Researcher: The target is a bacterial uracil-DNA glycosylase-like domain-containing protein.

Target sequence: MGHKYEKRGAKRLHKKPSEPEIAACRPWLEAELDLIKPSIIVCLGATAAQALMGKEARVTRIRGQFLPHEAAEYITATIHPSALLRMPEEEKRHEEYRLFVEDLRKVKEKLS

Starting binder: QRPSLARFKFFLAVNRNGDYIVYGIRLDDDGDYDIVTVDRNGRRRRRFRSAFAEAFDRIARILQ

Modeller: All structures and binding effects here are inferred by computation, not measured.

Researcher: The first mutant is N15H/F48Q. Binder N15 packs against target I36 and hydrogen-bonds to its backbone, while F48, in a loop, has no steady contact. Gain, loss or wash?

Modeller: A predicted loss, with no reliable pose. Histidine may not reproduce that hydrogen bond, but either edit could be responsible.

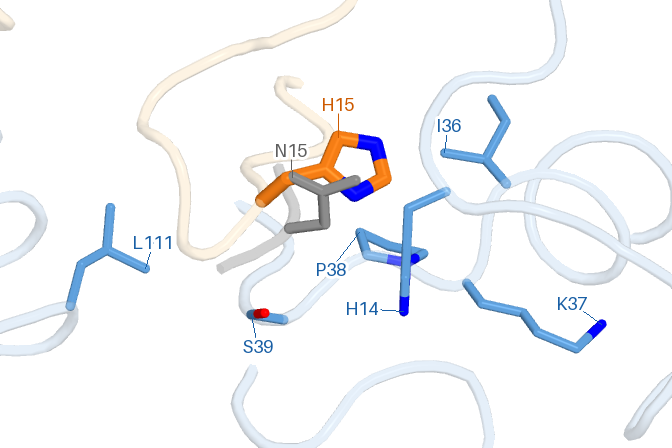
N15H near target I36 and P38, with the old side chain gray, the new one orange and target residues blue. Throughout, dashed lines are the polar contacts of just the one model drawn; the text follows the consensus of the predictions, so the two can differ.

Researcher: Y33, on the binder's third strand, lies against target R26 and W28. Is binding preserved with Y33R?

Modeller: No, it's predicted to drop, and the pose is uncertain. A positive charge beside R26 may be a poor substitute for an aromatic ring.

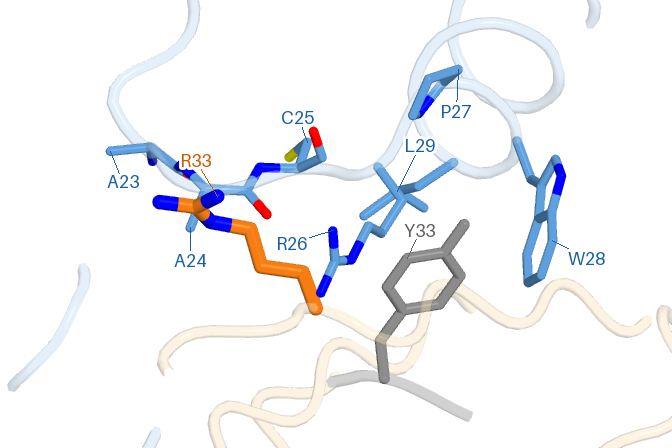
Y33R laid onto the earlier design's pose, near target R26 and W28.

Researcher: In the binder's second helix, I62 meets target F100, V101 and L104, and L63 grazes L104 and K108. Is I62T/L63Y favourable?

Modeller: Unfavourable, by prediction, with no dependable placement. Threonine brings a hydroxyl to a greasy patch, though I can't separate its effect from the tyrosine's.

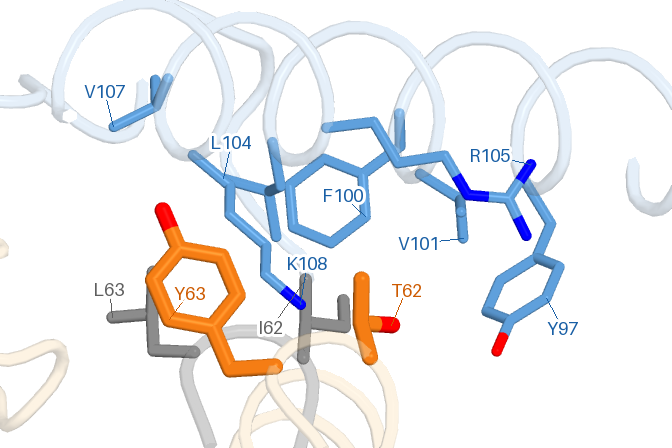
I62T/L63Y near target F100, V101, L104 and K108.

Researcher: V14, on the binder's first strand, pairs its backbone with target S39 and I40 and packs against I40 and L111. Is binding lost with V14S?

Modeller: Yes, predicted binding declines sharply, and no clear pose emerges. Serine is less hydrophobic and less suited to strands, so packing and pairing probably both suffer.

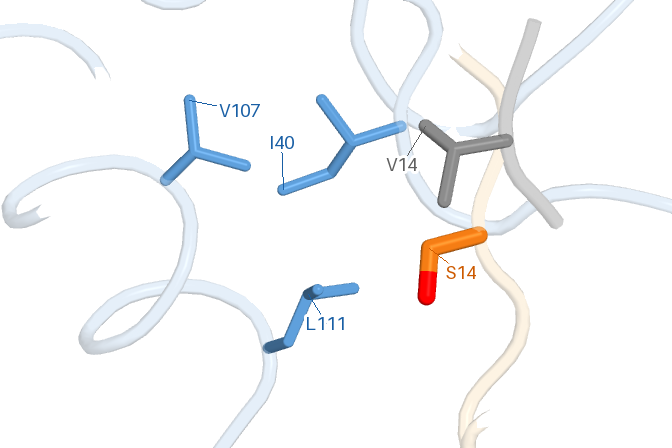
V14S near target I40 and L111.

Researcher: D19, on the second strand, only brushes target I36. Is the binder improved by D19S?

Modeller: It appears not; modelled binding worsens and the placement is unreliable. So faint a contact doesn't explain that.

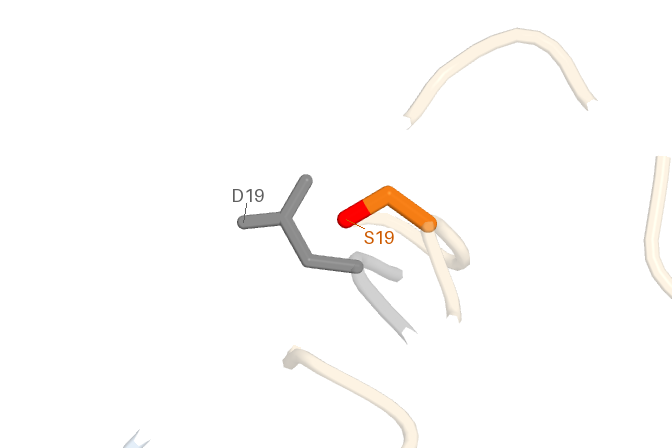
D19S, with no target residue close enough to draw.

Researcher: L5, in the binder's first helix, skims target S82 and R86, as L63 does L104 and K108. Is L5F/L63A a gain, loss or wash?

Modeller: A computed loss, without a trustworthy pose. These marginal contacts don't reveal which edit matters.

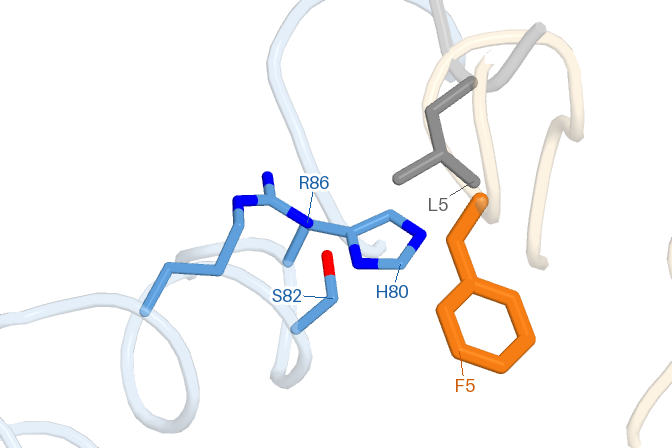
L5F near target H80, S82 and R86.

Researcher: Binder F11 packs against target C43, A48 and L52. R16, in a loop, touches S39, forms a salt bridge with E73 and hydrogen-bonds to the K110 and L111 backbone. Does F11V/R16M preserve binding?

Modeller: No, it's expected to weaken, and the pose is unresolved. Valine fills less space and methionine can't form a salt bridge; either could hurt.

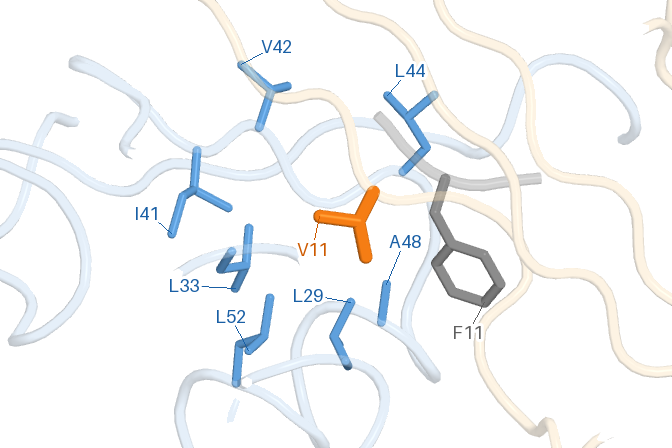
F11V near target L29, I41, A48 and L52.

Researcher: What about R16P/Y23A? It replaces the same arginine, plus the second-strand tyrosine resting on target L29. Is that favourable?

Modeller: Strongly unfavourable in the prediction, with no credible pose. Proline removes the charge and constrains the loop, while alanine probably falls short of L29. Their shares are unknown, and the starting design remains the running best.

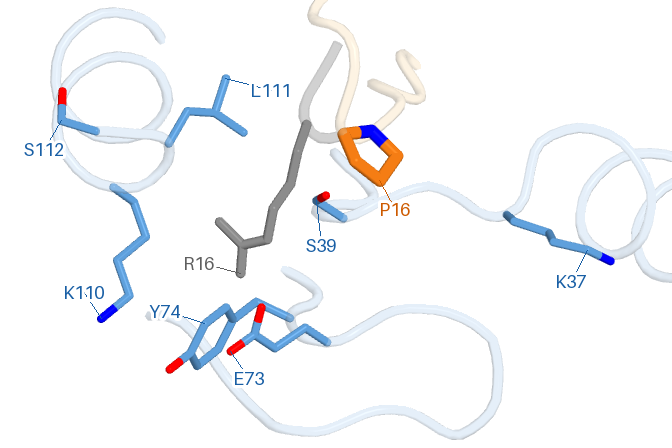
R16P near target S39, E73, K110 and L111.

Researcher: Binder F8, in a loop, has no steady contact, and I62 sits on target F100, V101 and L104. Is binding lost with F8Y/I62V?

Modeller: No, there's a large predicted gain, making this the running best. The pose shifts: Y8 forms a backbone hydrogen bond with target H80, and V62 packs against L104 and R105 and makes a backbone hydrogen bond to K108, as binder Q64 loses its own. Binder A51 reaches target L85, and F52 reaches P81 and L85. A smaller residue at 62 may let the helix reseat, but this pair can't assign credit.

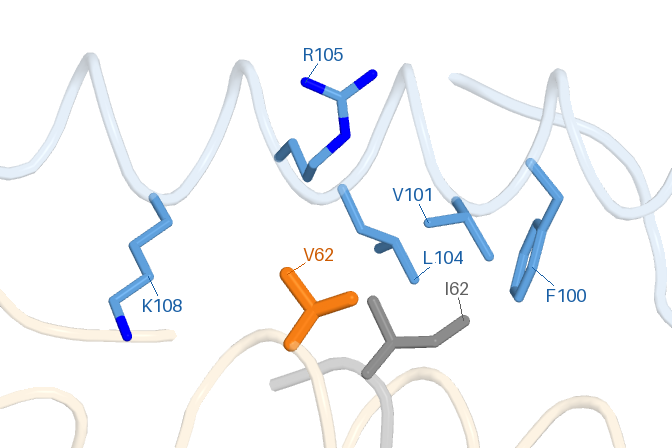
I62V near target L104, R105 and K108.

Researcher: A6, in the first helix, hardly reaches target H80, S82 and R86. Is the binder improved by adding A6F?

Modeller: It appears so; predicted binding improves, and this becomes the running best. The ring packs against S82 and R86, plausibly covering surface that alanine leaves open. Binder F10 gains target P81, although A51 leaves L85.

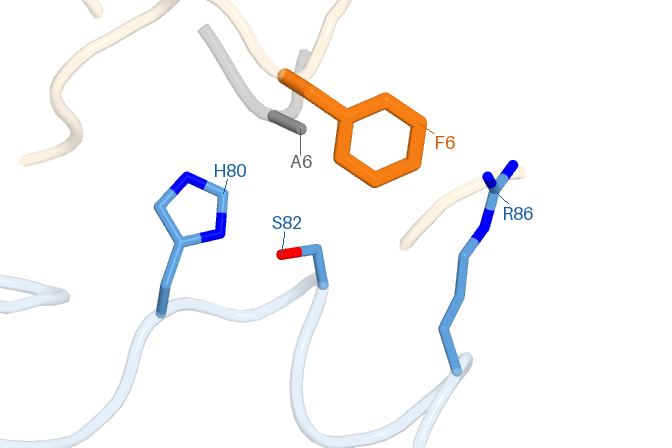
A6F near target H80, S82 and R86.

Researcher: R40, on the binder's third strand, lightly touches target E32, L35 and I36. R40Q: gain, loss or wash?

Modeller: A large predicted loss. Glutamine keeps no steady contact. Binder Y33 trades target I22 for C25, I35 leaves L29, and A55 leaves F100. Arginine's attraction to E32 may matter more than its light contact suggests.

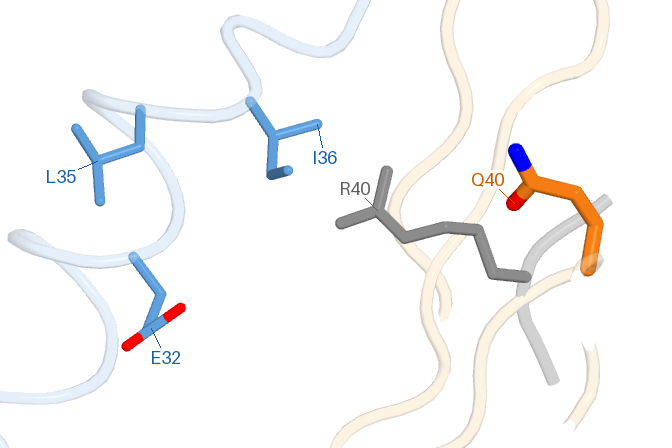
R40Q near target E32, L35 and I36.

Researcher: In the running best, F11 nestles among target I41, C43, A48 and L52. Is binding preserved with F11I?

Modeller: No, it's greatly reduced in the model, with no reliable pose. Like valine earlier, isoleucine is hydrophobic but branched near the backbone, so this site seems to need phenylalanine's size and shape.

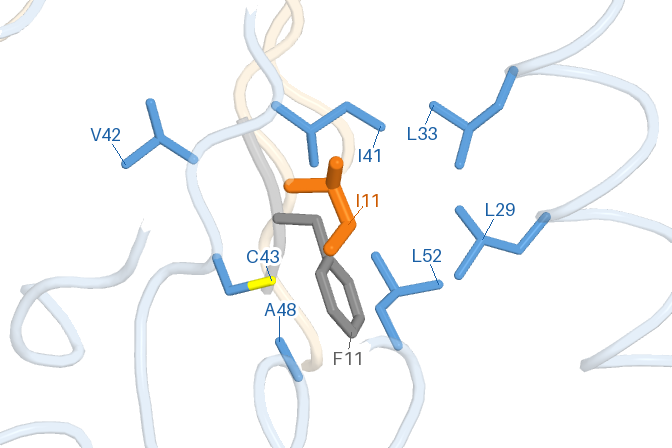
F11I near target I41, C43, A48 and L52.

Researcher: Binder V62 touches target L104 and R105, with a backbone hydrogen bond to K108. Is reverting it, V62I, favourable?

Modeller: Markedly unfavourable, as computed. Isoleucine packs against V101 and L104 without the K108 bond. Elsewhere, binder Y8 loses its bond to target H80, F10 leaves P81, and Y33 leaves I22. This isolates valine's value in the running best: one extra carbon apparently disturbs how the whole binder sits.

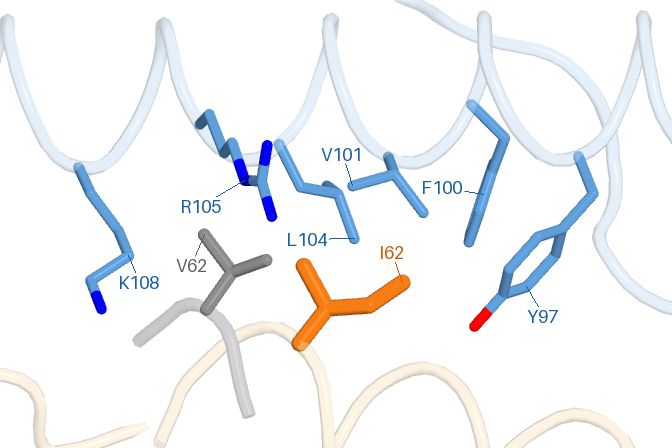
V62I near target V101, L104, R105 and K108.

Researcher: R58, on that same binder helix, lies against target F100 and V101. Is binding lost with R58E?

Modeller: No, it's predicted to strengthen, giving a new running best. Glutamate hydrogen-bonds to target Y97 and packs against Y97, F100, V101 and L104. Its carboxylate probably suits the tyrosine hydroxyl, while its carbon stem lies along the hydrophobic patch.

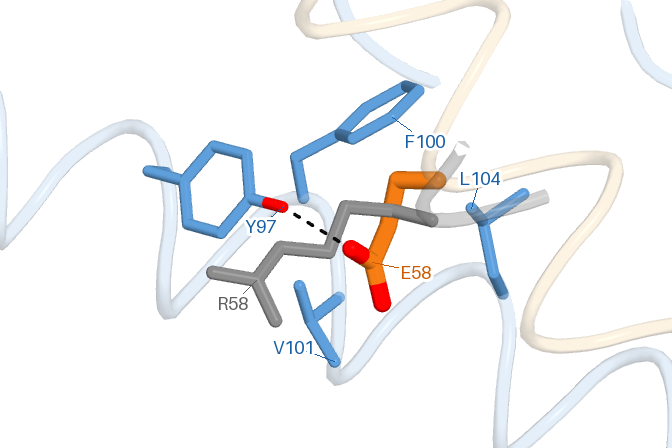
R58E near target Y97, F100, V101 and L104.

Researcher: K9, on the first strand, forms a salt bridge with target E21 and touches T47 and A48; Y23 still rests on L29. Is the binder improved by K9Q/Y23L?

Modeller: It appears not; predicted binding is far worse and the pose shifts. Q9 touches I22 and T47 and hydrogen-bonds to the A48 backbone, while L23 moves to L33 and I36. The binder's first strand gains some packing, but F10 leaves target P81, V14 stops packing on I40, and N15 loses its bond to I36. The missing salt bridge, the missing ring or both could be responsible.

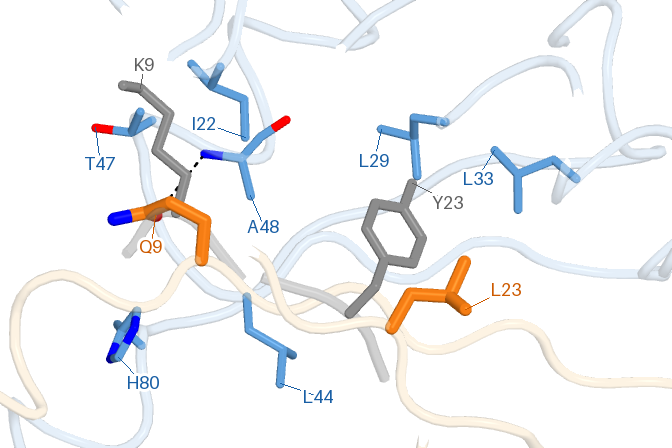
K9Q/Y23L near target I22, L29, L33, T47 and A48.

Researcher: And Y23K alone, replacing the binder's ring on target L29: gain, loss or wash?

Modeller: A large computed loss. Lysine finds no steady contact and the pose shifts. Binder R16 and Q64 gain backbone hydrogen bonds to target S39 and K108, respectively, but N15 loses its bond to I36, F56 leaves P81, and E58 leaves L104. Together with the alanine and leucine mutants, this suggests the ring helps hold the binder in place.

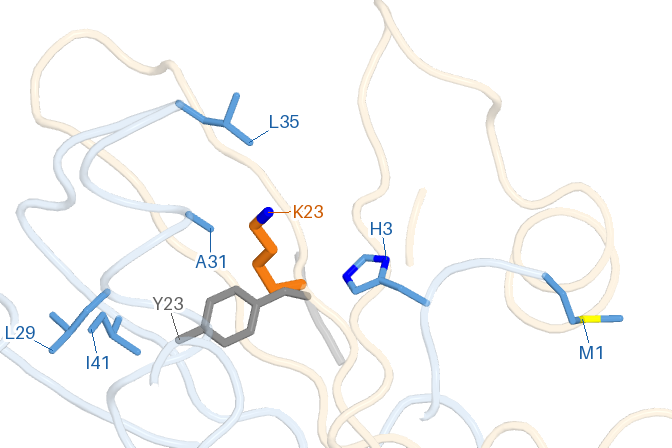
Y23K near target L29, A31 and L35.

Researcher: Which design is best overall?

Modeller: The one carrying A6F/F8Y/R58E/I62V. It is predicted to bind far better than the start, with a confidently modelled interface.

Final binder: QRPSLFRYKFFLAVNRNGDYIVYGIRLDDDGDYDIVTVDRNGRRRRRFRSAFAEAFDEIARVLQ

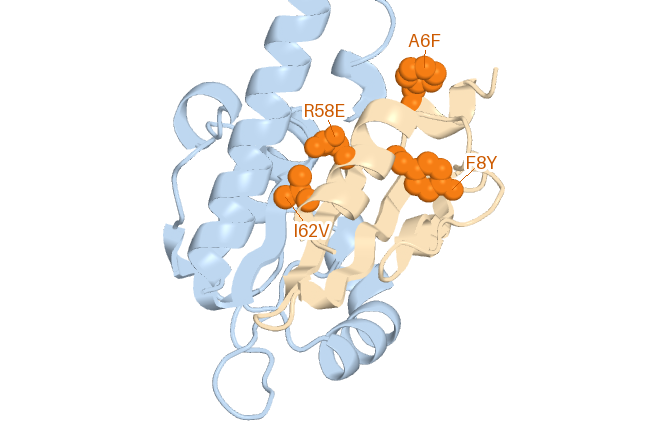
The final complex, with the target pale blue, the binder pale orange and the changed side chains as orange spheres.

Researcher: What does this target want from a binder?

Modeller: The predictions favour a strand that pairs with the target backbone through binder F10, L12 and V14, along target S39 to L44. They favour a large aromatic at binder 11 by target A48 and L52, a hydrophobic strand former at 14 by I40 and L111, and tyrosines at 23 and 33 against the helix carrying C25 and L29.

Around that core, they favour phenylalanine at binder 6 by target S82, glutamate at 58 for Y97, and compact valine at 62 by L104. Binder R40 forms a salt bridge with target E32 in the final model and is worth keeping. So, less certainly, are K9 for E21, R16 for E73 and N15 for the I36 backbone, which change only in paired edits.

They argue against isoleucine at binder 11 or 62, serine at 14, positive charges replacing those tyrosines, and treating light contacts such as D19 as expendable.